# A nanobody on a YjgF-family protein: reading an interface residue by residue

The target is a putative translation initiation inhibitor of the YjgF family, from Pseudomonadota.

Target sequence: MYLAGQIAEDTDQDITGQTREVLGHIDCLLKEANSNKAHLLSVQIYISDMIHFPGMNAVWDSWVAEDNTPPRATVEAKLANPACLVEIVVIAAQRS

Starting nanobody, numbered sequentially along the chain: EVQLLESGGGLVQPGGSLRLSCAASGRTDSIYVMAWFRQAPGKERELVSEISRDGKTNYADSVKGRFTISRDNSKNTLYLQMNSLKPEDTAVYYCNAYAFRGIYLPSYWGQGTLVTVSS

Predicted complex (target, then binder):
């Protein structure tokens, strides 16, 4: 199952807030698709500036499933909305 | 192989000021970004501030306008100037660095320095 890239709706938040919101969107979408973060297969993270890496990664580390650390790539990219600090694209297995 | 050593923590009254230092040693030329985190008792570790190699800075909303992150490249030292301190700022403060090692970007952490804001 492939999710569209997720961004925060409230872009006035700092990197911690935006990352938390994005991961919350992902939790919601995975649940709707009969999946969860323990079934992640692949993660692509885009941050608007590498300065955001420590703050983004701290939120990620507190969120990621204890028994499933999916393959992850993080790159700097100019995001479509300049107020967006982070965008996350995931692929997950569905439960039957 | 980067080592980080924090100093400057202590007891301070509300409204006071304190300056934290983090001395970096080892392969400091590979450091891409440095940060301060803090962890209050019973809470998760949270981002306080970040500084990139080229001097860009970023702050958590809770400290913006009160804290200033800076770096002295000649001394390989990261600083956090904390003004207008509140009891809510009480925490162990950690220095963090991300440094390239070939194709990897490992993180490094100091041992922490305790800041207590209390009357």
């Amino acid at each position: 199952m492939y999710l569209a890239g997720q961004i925060a709706e409230d872009t006035d938040q700092d990197i911690t807030g935006q990352t938390r919101e994005v991961l919350g969107h992902i939790d919601c979408l995975l649940k709707e698709a009969n999946s969860n973060k323990a079934h992640l297969l692949s993660v692509q993270i885009y941050i608007s500036d590498m300065i955001h890496f420590p703050g983004m990664n701290a939120v990620w580390d507190s969120w990621v499933a204890e028994d499933n650390t999916p393959p992850r790539a993080t790159v700097e990219a100019k995001l479509a909305n300049p107020a967006c600090l982070v965008e996350i694209v995931v692929i997950a297995a569905q439960r039957s | 192989e980067v080592q980080l050593l924090e100093s400057g923590g202590g007891l301070v009254q509300p409204g006071g000021s304190l300056r934290l230092s983090c001395a970096a040693s080892g392969r400091t030329d590979s450091i891409y970004v440095m940060a301060w985190f803090r962890q209050a008792p019973g809470k998760e570790r949270e981002l306080v501030s970040e500084i990139s190699r080229d001097g860009k800075t970023n702050y958590a909303d809770s400290v913006k306008g009160r804290f200033t992150i800076s770096r002295d490249n000649s001394k390989n030292t990261l600083y956090l100037q904390m003004n207008s301190l509140k009891p809510e700022d009480t925490a162990v403060y950690y220095c963090n660095a991300y440094a390239f090692r070939g194709i990897y970007l490992p993180s490094y952490w100091g041992q922490g320095t305790l800041v207590t804001v209390s009357s």

Every structure and every outcome described here is computed by a structure prediction model; none has been measured in an assay.

## The CDR3 loop and its CDR2 neighbor

The first variant carries the mutation N96S in CDR3, and it is predicted to be neutral. In the starting design, the parent here, the binder's Asn96 makes only marginal contact with the target's Pro54, and Ser96 makes no steady contact at all. Elsewhere in the model, the binder's Glu50 loses a hydrogen bond to the backbone of the target's Gly55, and the binder's Asp61 loses its contacts with the target's Asp14. The shorter polar side chain probably costs little because Asn96 had little to lose. The unchanged outcome also warns against reading too much into every contact that comes or goes. The parent keeps Asn96.

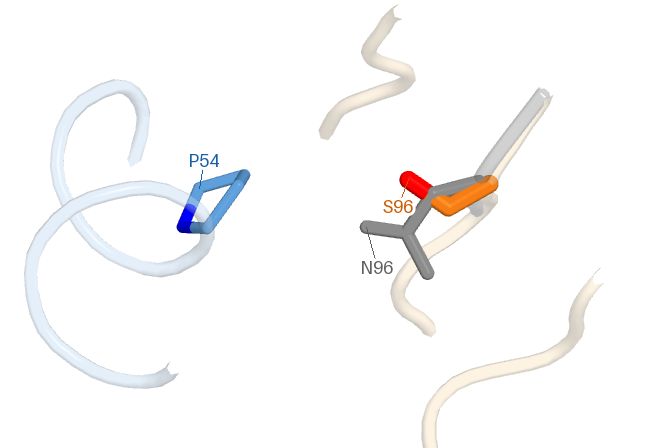
Close-up of N96S beside the target's Pro54, with the old side chain in gray, the new one in orange and the target residue in blue. In every panel, a dashed line is a polar contact in that particular model; the discussion ignores those that don't recur across predictions.

The next variant tests E50R in CDR2, and the calculation strongly disfavors it. In the parent, the binder's Glu50 packs against the target's Ile51 and its side chain hydrogen-bonds to the backbone of Gly55. With arginine there, the model no longer settles on a trustworthy placement of the nanobody, so no new contacts can be read. A likely reason is that a longer side chain of opposite charge cannot stand in for the carboxylate. Glu50 stays.

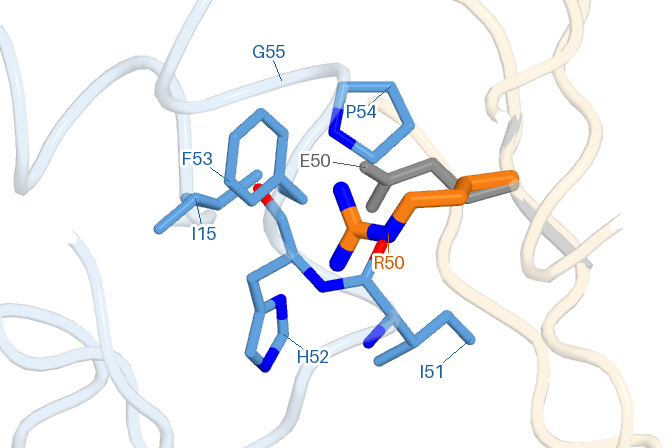
Close-up of E50R, laid onto the earlier design's pose, near the target's Ile51, Pro54 and Gly55.

Back in CDR3, Y98W leaves the modelled interface about as good as before. The parent's Tyr98 packs on Phe53 and Pro54 of the target and hydrogen-bonds to Asn57. Trp98 gives up that hydrogen bond but keeps the packing on Phe53 and Pro54 and adds packing on Asn57. It seems that the broad aromatic surface makes up for the lost polar contact. A neutral result gives no cause to replace the parent, which retains Tyr98.

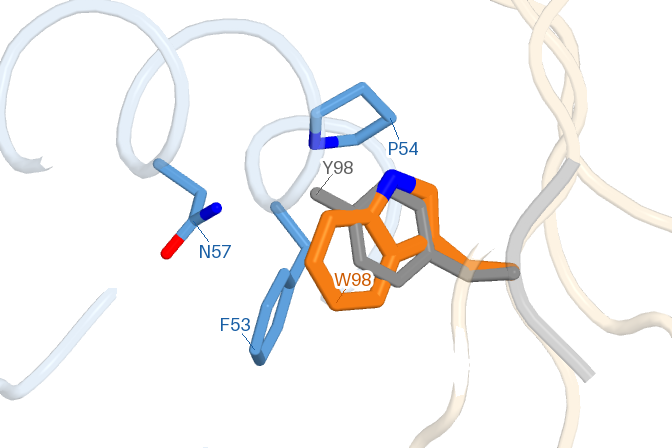
Close-up of Y98W with the target's Phe53, Pro54 and Asn57.

With L105E, also in CDR3, the modelled interface deteriorates. The parent's Leu105 is a greasy side chain resting on the target's Phe53. Glu105 still touches Phe53 and gains a good deal: a salt bridge with the target's Arg72, hydrogen bonds to Thr74, and packing on Ala73 and Thr74. Two more contacts appear elsewhere, from the binder's Glu44 to Arg20 and from Tyr98 to Met50. Against these, the binder's Leu47 no longer packs on Gly55, Glu50 loses its hydrogen bond there, and Asp61 loses its backbone hydrogen bond to Asp14. The contact list alone does not explain the decline; perhaps the new polar contacts come at the expense of the established ones. Leu105 remains in the parent.

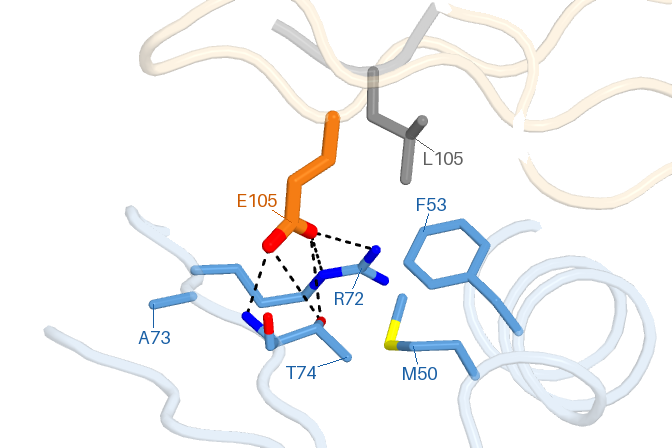
Close-up of L105E with the target's Phe53, Arg72 and Thr74.

## Along the CDR2 strand

The mutation N58L, near the end of CDR2, is predicted to be strongly deleterious. Asn58 in the parent only grazes the target's Ile51 and His52. With Leu58 the model finds no placement it can trust, so the contacts cannot show what goes wrong. One possible factor is polarity, since leucine replaces a side chain able to hydrogen-bond with one that cannot. The parent keeps Asn58.

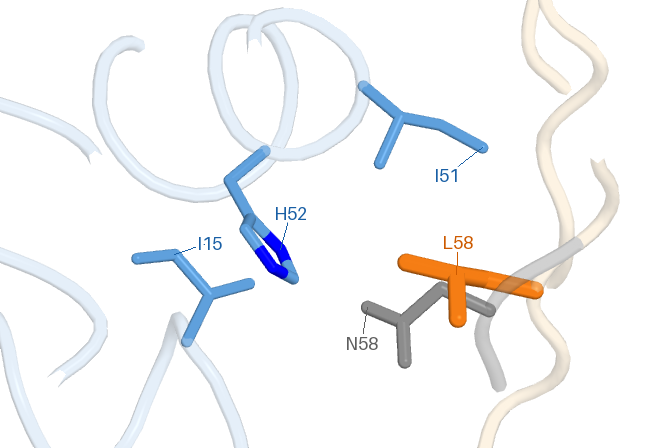
Close-up of N58L with the target's Ile15, Ile51 and His52.

S52Y, in the middle of CDR2, has a large negative predicted effect. The parent's Ser52 is a small residue packed directly against the target's Ile51. Once tyrosine takes its place, the predicted binding position becomes unreliable. Size is the plausible culprit: a bulky ring must fit where a very small side chain sat close to the target. Ser52 is retained.

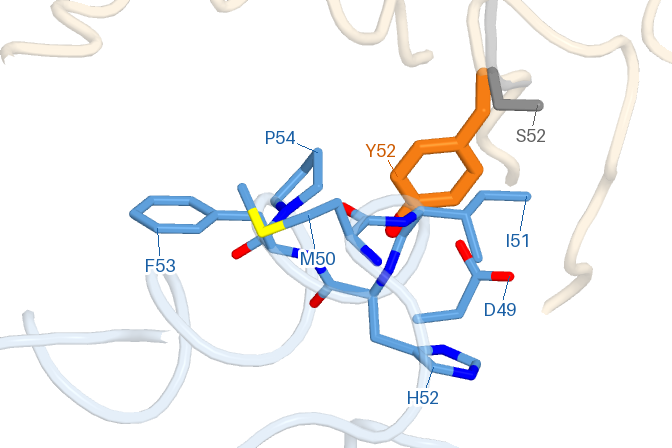
Close-up of S52Y, laid onto the earlier design's pose, near the target's Met50, Ile51 and His52.

One residue earlier, I51P is also strongly disfavored by the calculation. The binder's Ile51 should not be confused with the target's Ile51, which it only lightly touches in the parent. So little direct contact is at stake that its loss alone would hardly account for so large a drop. Proline restricts the backbone and lacks the backbone N–H of other residues, so the damage may lie in the shape of CDR2 itself. With no dependable pose for the variant, this stays a conjecture. The parent holds on to its own Ile51.

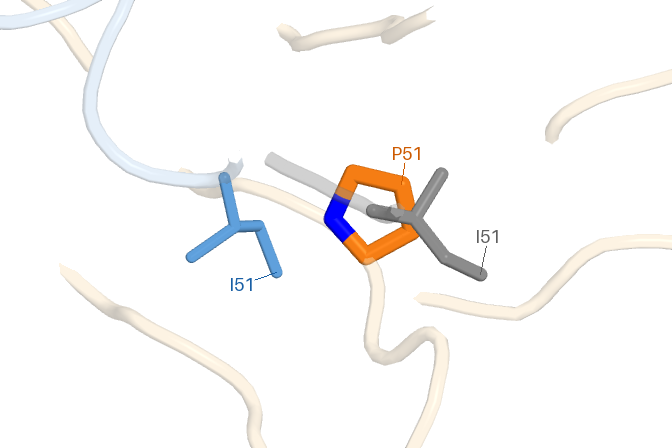
Close-up of the binder mutation I51P beside the target's Ile51.

S52F returns to the small serine in CDR2, and it too is predicted to be far worse than the parent. Ser52 packs on the target's Ile51; Phe52 leaves the model without a credible arrangement. Phenylalanine lacks tyrosine's hydroxyl, yet the outcome resembles that of S52Y, which suggests that the bulk of the ring matters more than its polarity. Ser52 stays in place.

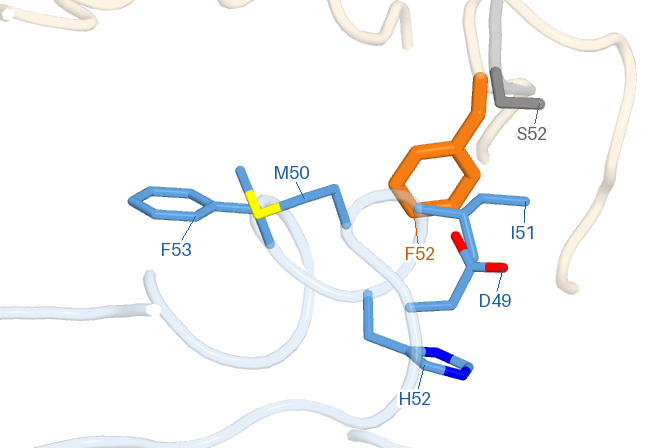
Close-up of S52F, laid onto the earlier design's pose, near the target's Met50, Ile51 and Phe53.

## CDR3 and CDR2 against the helix

Y98M asks what a flexible, non-aromatic side chain can do in CDR3, and it is predicted to be harmful. Met98 still packs on the target's Phe53 and Pro54, as Tyr98 does in the parent, but the hydrogen bond to Asn57 is gone. The binder's Asp61 also loses its contacts with Asp14. The missing hydrogen bond cannot be the whole story, because Y98W loses it too and comes out neutral. The likelier difference is the aromatic surface, which tryptophan preserves and methionine does not. Tyr98 remains.

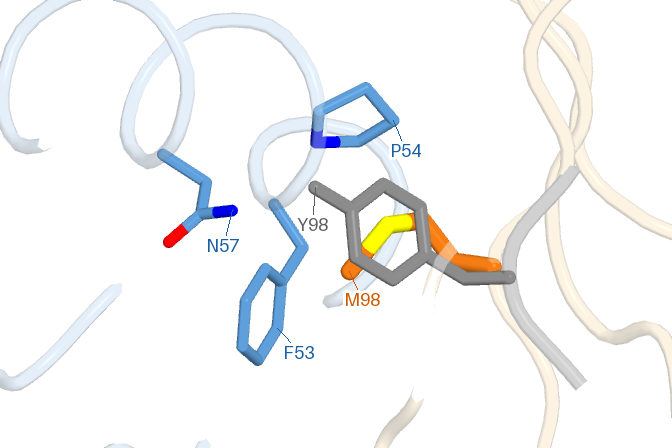
Close-up of Y98M with the target's Phe53, Pro54 and Asn57.

E50M replaces the charged residue in CDR2 with a hydrophobic one, and the modelled interface deteriorates. Met50 packs more widely than Glu50, touching the target's Ile51, His52 and Pro54. What it cannot offer is the side-chain hydrogen bond to the backbone of Gly55. Asp61's packing on Asp14 disappears as well. The extra hydrophobic contact apparently does not repay the lost polar one. The parent continues with Glu50.

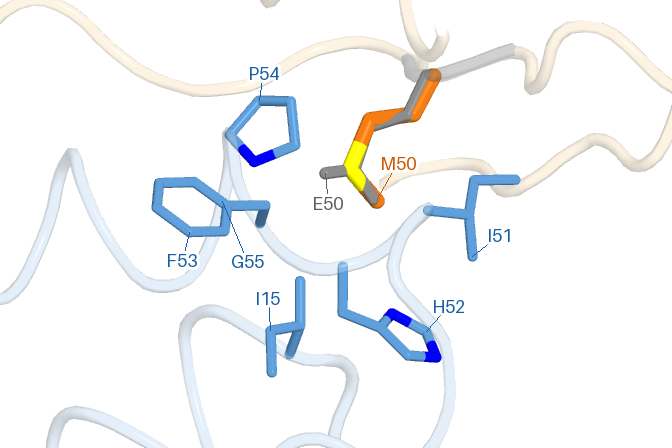
Close-up of E50M with the target's Ile51, His52, Pro54 and Gly55.

A more modest enlargement at the serine position, S52V, is predicted to be deleterious. Val52 packs on the target's Ile51 just as Ser52 does, so the direct contact survives. The change shows next door, where the binder's Val33 in CDR1 no longer packs on that same Ile51. Even a small increase in bulk may be enough to disturb the neighboring contact. Ser52 is kept.

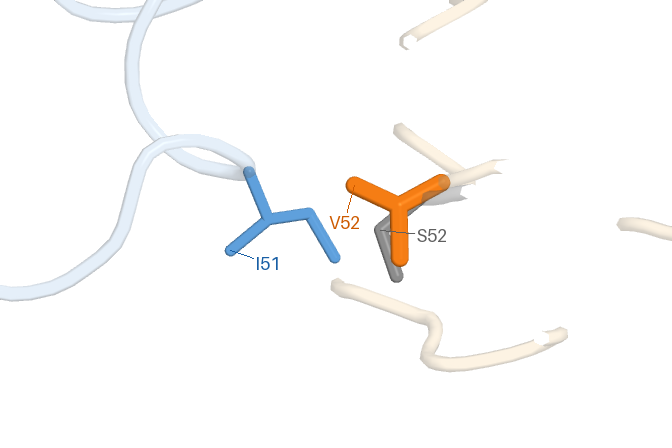
Close-up of S52V with the target's Ile51.

S52L goes a step larger, and again the predicted effect is negative. Leu52 packs on both Met50 and Ile51 of the target, and the binder's Tyr98 gains packing on Asn57. Yet Val33 loses its contact with Ile51, as it does with valine at position 52. The added packing seems not to compensate for crowding at this spot. The parent still has Ser52.

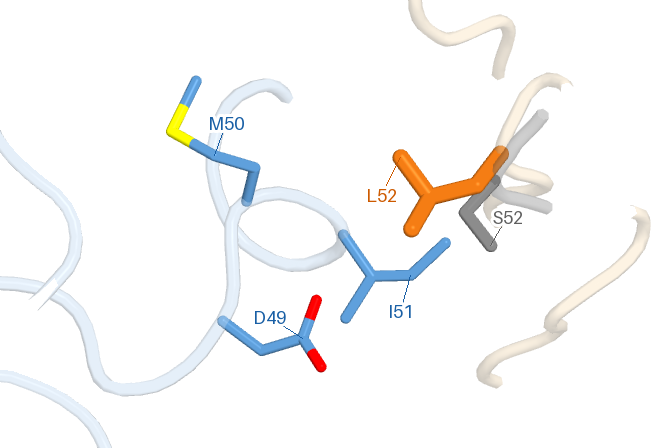
Close-up of S52L with the target's Asp49, Met50 and Ile51.

## CDR1 and the end of CDR2

Y32D brings a charged residue into CDR1, and the calculation disfavors it. The parent's Tyr32 packs on the target's Met50, whereas Asp32 makes no steady contact with the target. The binder's Asp61 also loses its contacts with Asp14. A short, charged side chain is a poor partner for the hydrophobic methionine, which probably accounts for at least part of the decline. Tyr32 stays.

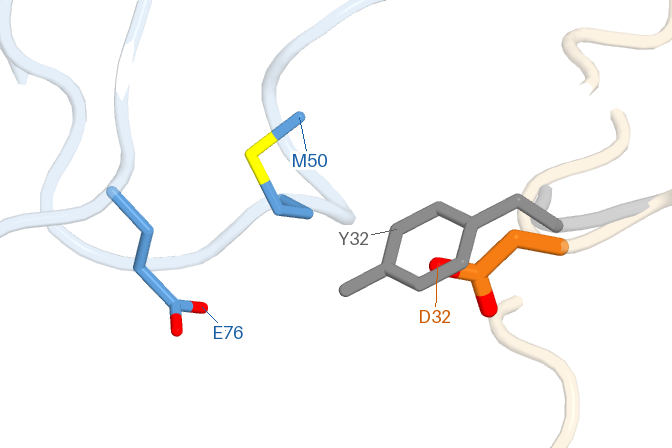
Close-up of Y32D with the target's Met50 and Glu76.

N58Y revisits the end of CDR2, and here the modelled interface improves. Asn58 only brushes Ile51 and His52, while Tyr58 packs on both, reaches Asp14 and Ile15 as well, and hydrogen-bonds through its side chain to the backbone of Ile15. The binder's Glu50 also gains packing on Pro54. Tyrosine plausibly suits this place because it combines a large aromatic surface with a polar group, whereas leucine at the same position lacks both. N58Y is carried forward, and the parent now has Tyr58.

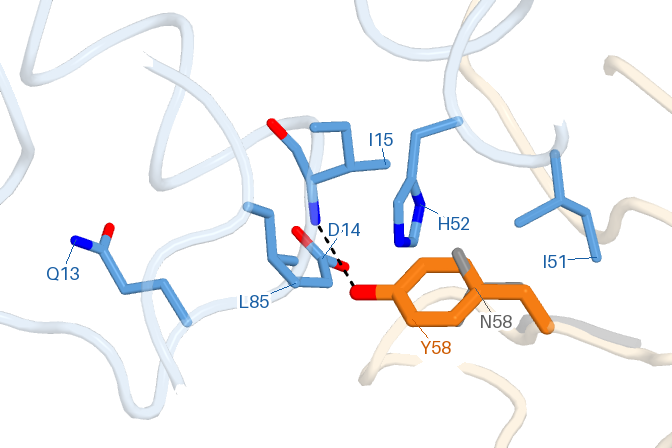
Close-up of N58Y with the target's Asp14, Ile15, Ile51 and His52.

Y32F, made on that new parent, is predicted to be beneficial. Phe32 packs on the target's Met50 just as Tyr32 does, and no other contact changes. Tyrosine's hydroxyl has no recorded partner on the target, so removing it may simply leave a less polar ring against the methionine. The contacts themselves, being identical, do not prove this. Y32F joins N58Y in the parent.

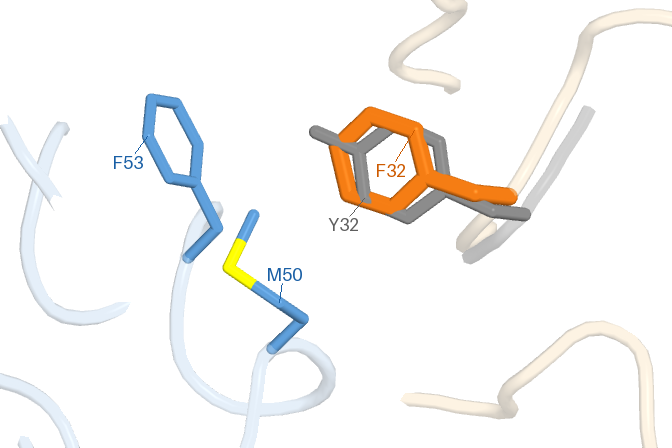
Close-up of Y32F with the target's Met50 and Phe53.

Y58H exchanges the newly placed tyrosine for a smaller aromatic residue, and the predicted effect is close to nil. His58 keeps the packing on Asp14, Ile15 and His52 and the hydrogen bond to the backbone of Ile15, but gives up Ile51. Nearby, Glu50 gains packing on His52 while Lys56 loses its packing on Ile51. Histidine is also aromatic and polar, which may be why it serves about as well. The parent keeps Tyr58.

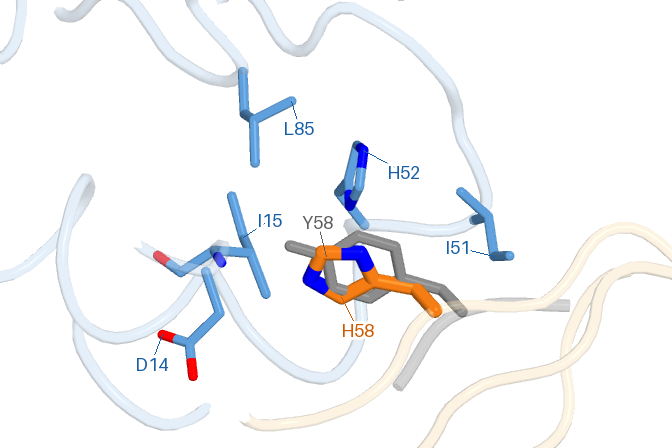
Close-up of Y58H with the target's Asp14, Ile15, Ile51 and His52.

The best design overall is therefore the starting nanobody with N58Y and Y32F. It is predicted to be far better than the start, and its modelled interface is a confident one.

Final nanobody: EVQLLESGGGLVQPGGSLRLSCAASGRTDSIFVMAWFRQAPGKERELVSEISRDGKTYYADSVKGRFTISRDNSKNTLYLQMNSLKPEDTAVYYCNAYAFRGIYLPSYWGQGTLVTVSS

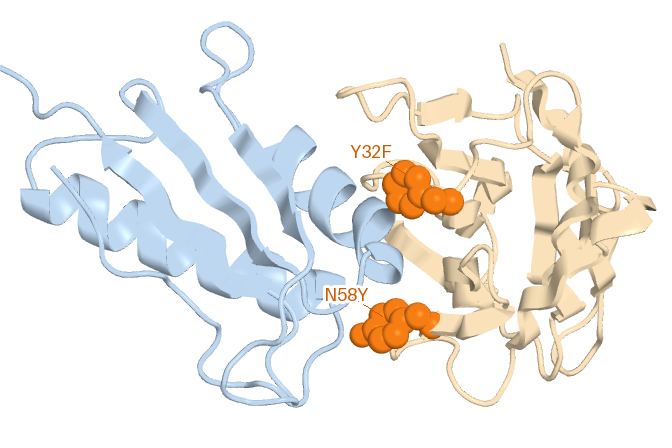
The whole final complex, with the target in pale blue, the binder in pale orange and the side chains of Phe32 and Tyr58 as orange spheres.

## What this target wants from a binder

The predictions favor a nanobody that covers the target's stretch from Met50 to Asn57 with closely fitted, mostly hydrophobic contacts, and secures them with a few well-placed polar ones.

At position 58, they favor an aromatic side chain that can also hydrogen-bond to the backbone of Ile15: tyrosine or histidine, but not leucine. At position 32, facing Met50, they favor an uncharged aromatic ring, with phenylalanine ahead of tyrosine and aspartate behind both. Position 98 calls for a broad aromatic residue over Phe53 and Pro54; tyrosine and tryptophan are predicted to be equivalent, and methionine falls short.

Position 52 should stay small. Valine and leucine are predicted to be worse than serine, and phenylalanine and tyrosine much worse, even where packing on Ile51 is kept or extended. Position 50 favors glutamate, which can both pack on Ile51 and hydrogen-bond to the backbone of Gly55; methionine supplies only packing, and arginine fares worst. At position 105, leucine on Phe53 is preferred to glutamate, despite the new polar contacts glutamate makes. Proline is best avoided at position 51, while position 96 appears tolerant, at least of serine.

Some contacts in the final model remain untested. Lys56 forms a salt bridge with the target's Asp49, which looks worth preserving. Asp61 hydrogen-bonds to Asp14 yet also sets a like charge close to it, so its net contribution is unclear. The broader lesson is that more contacts do not guarantee a better prediction: fit, and the kind of contact made, appear to matter as much as the number.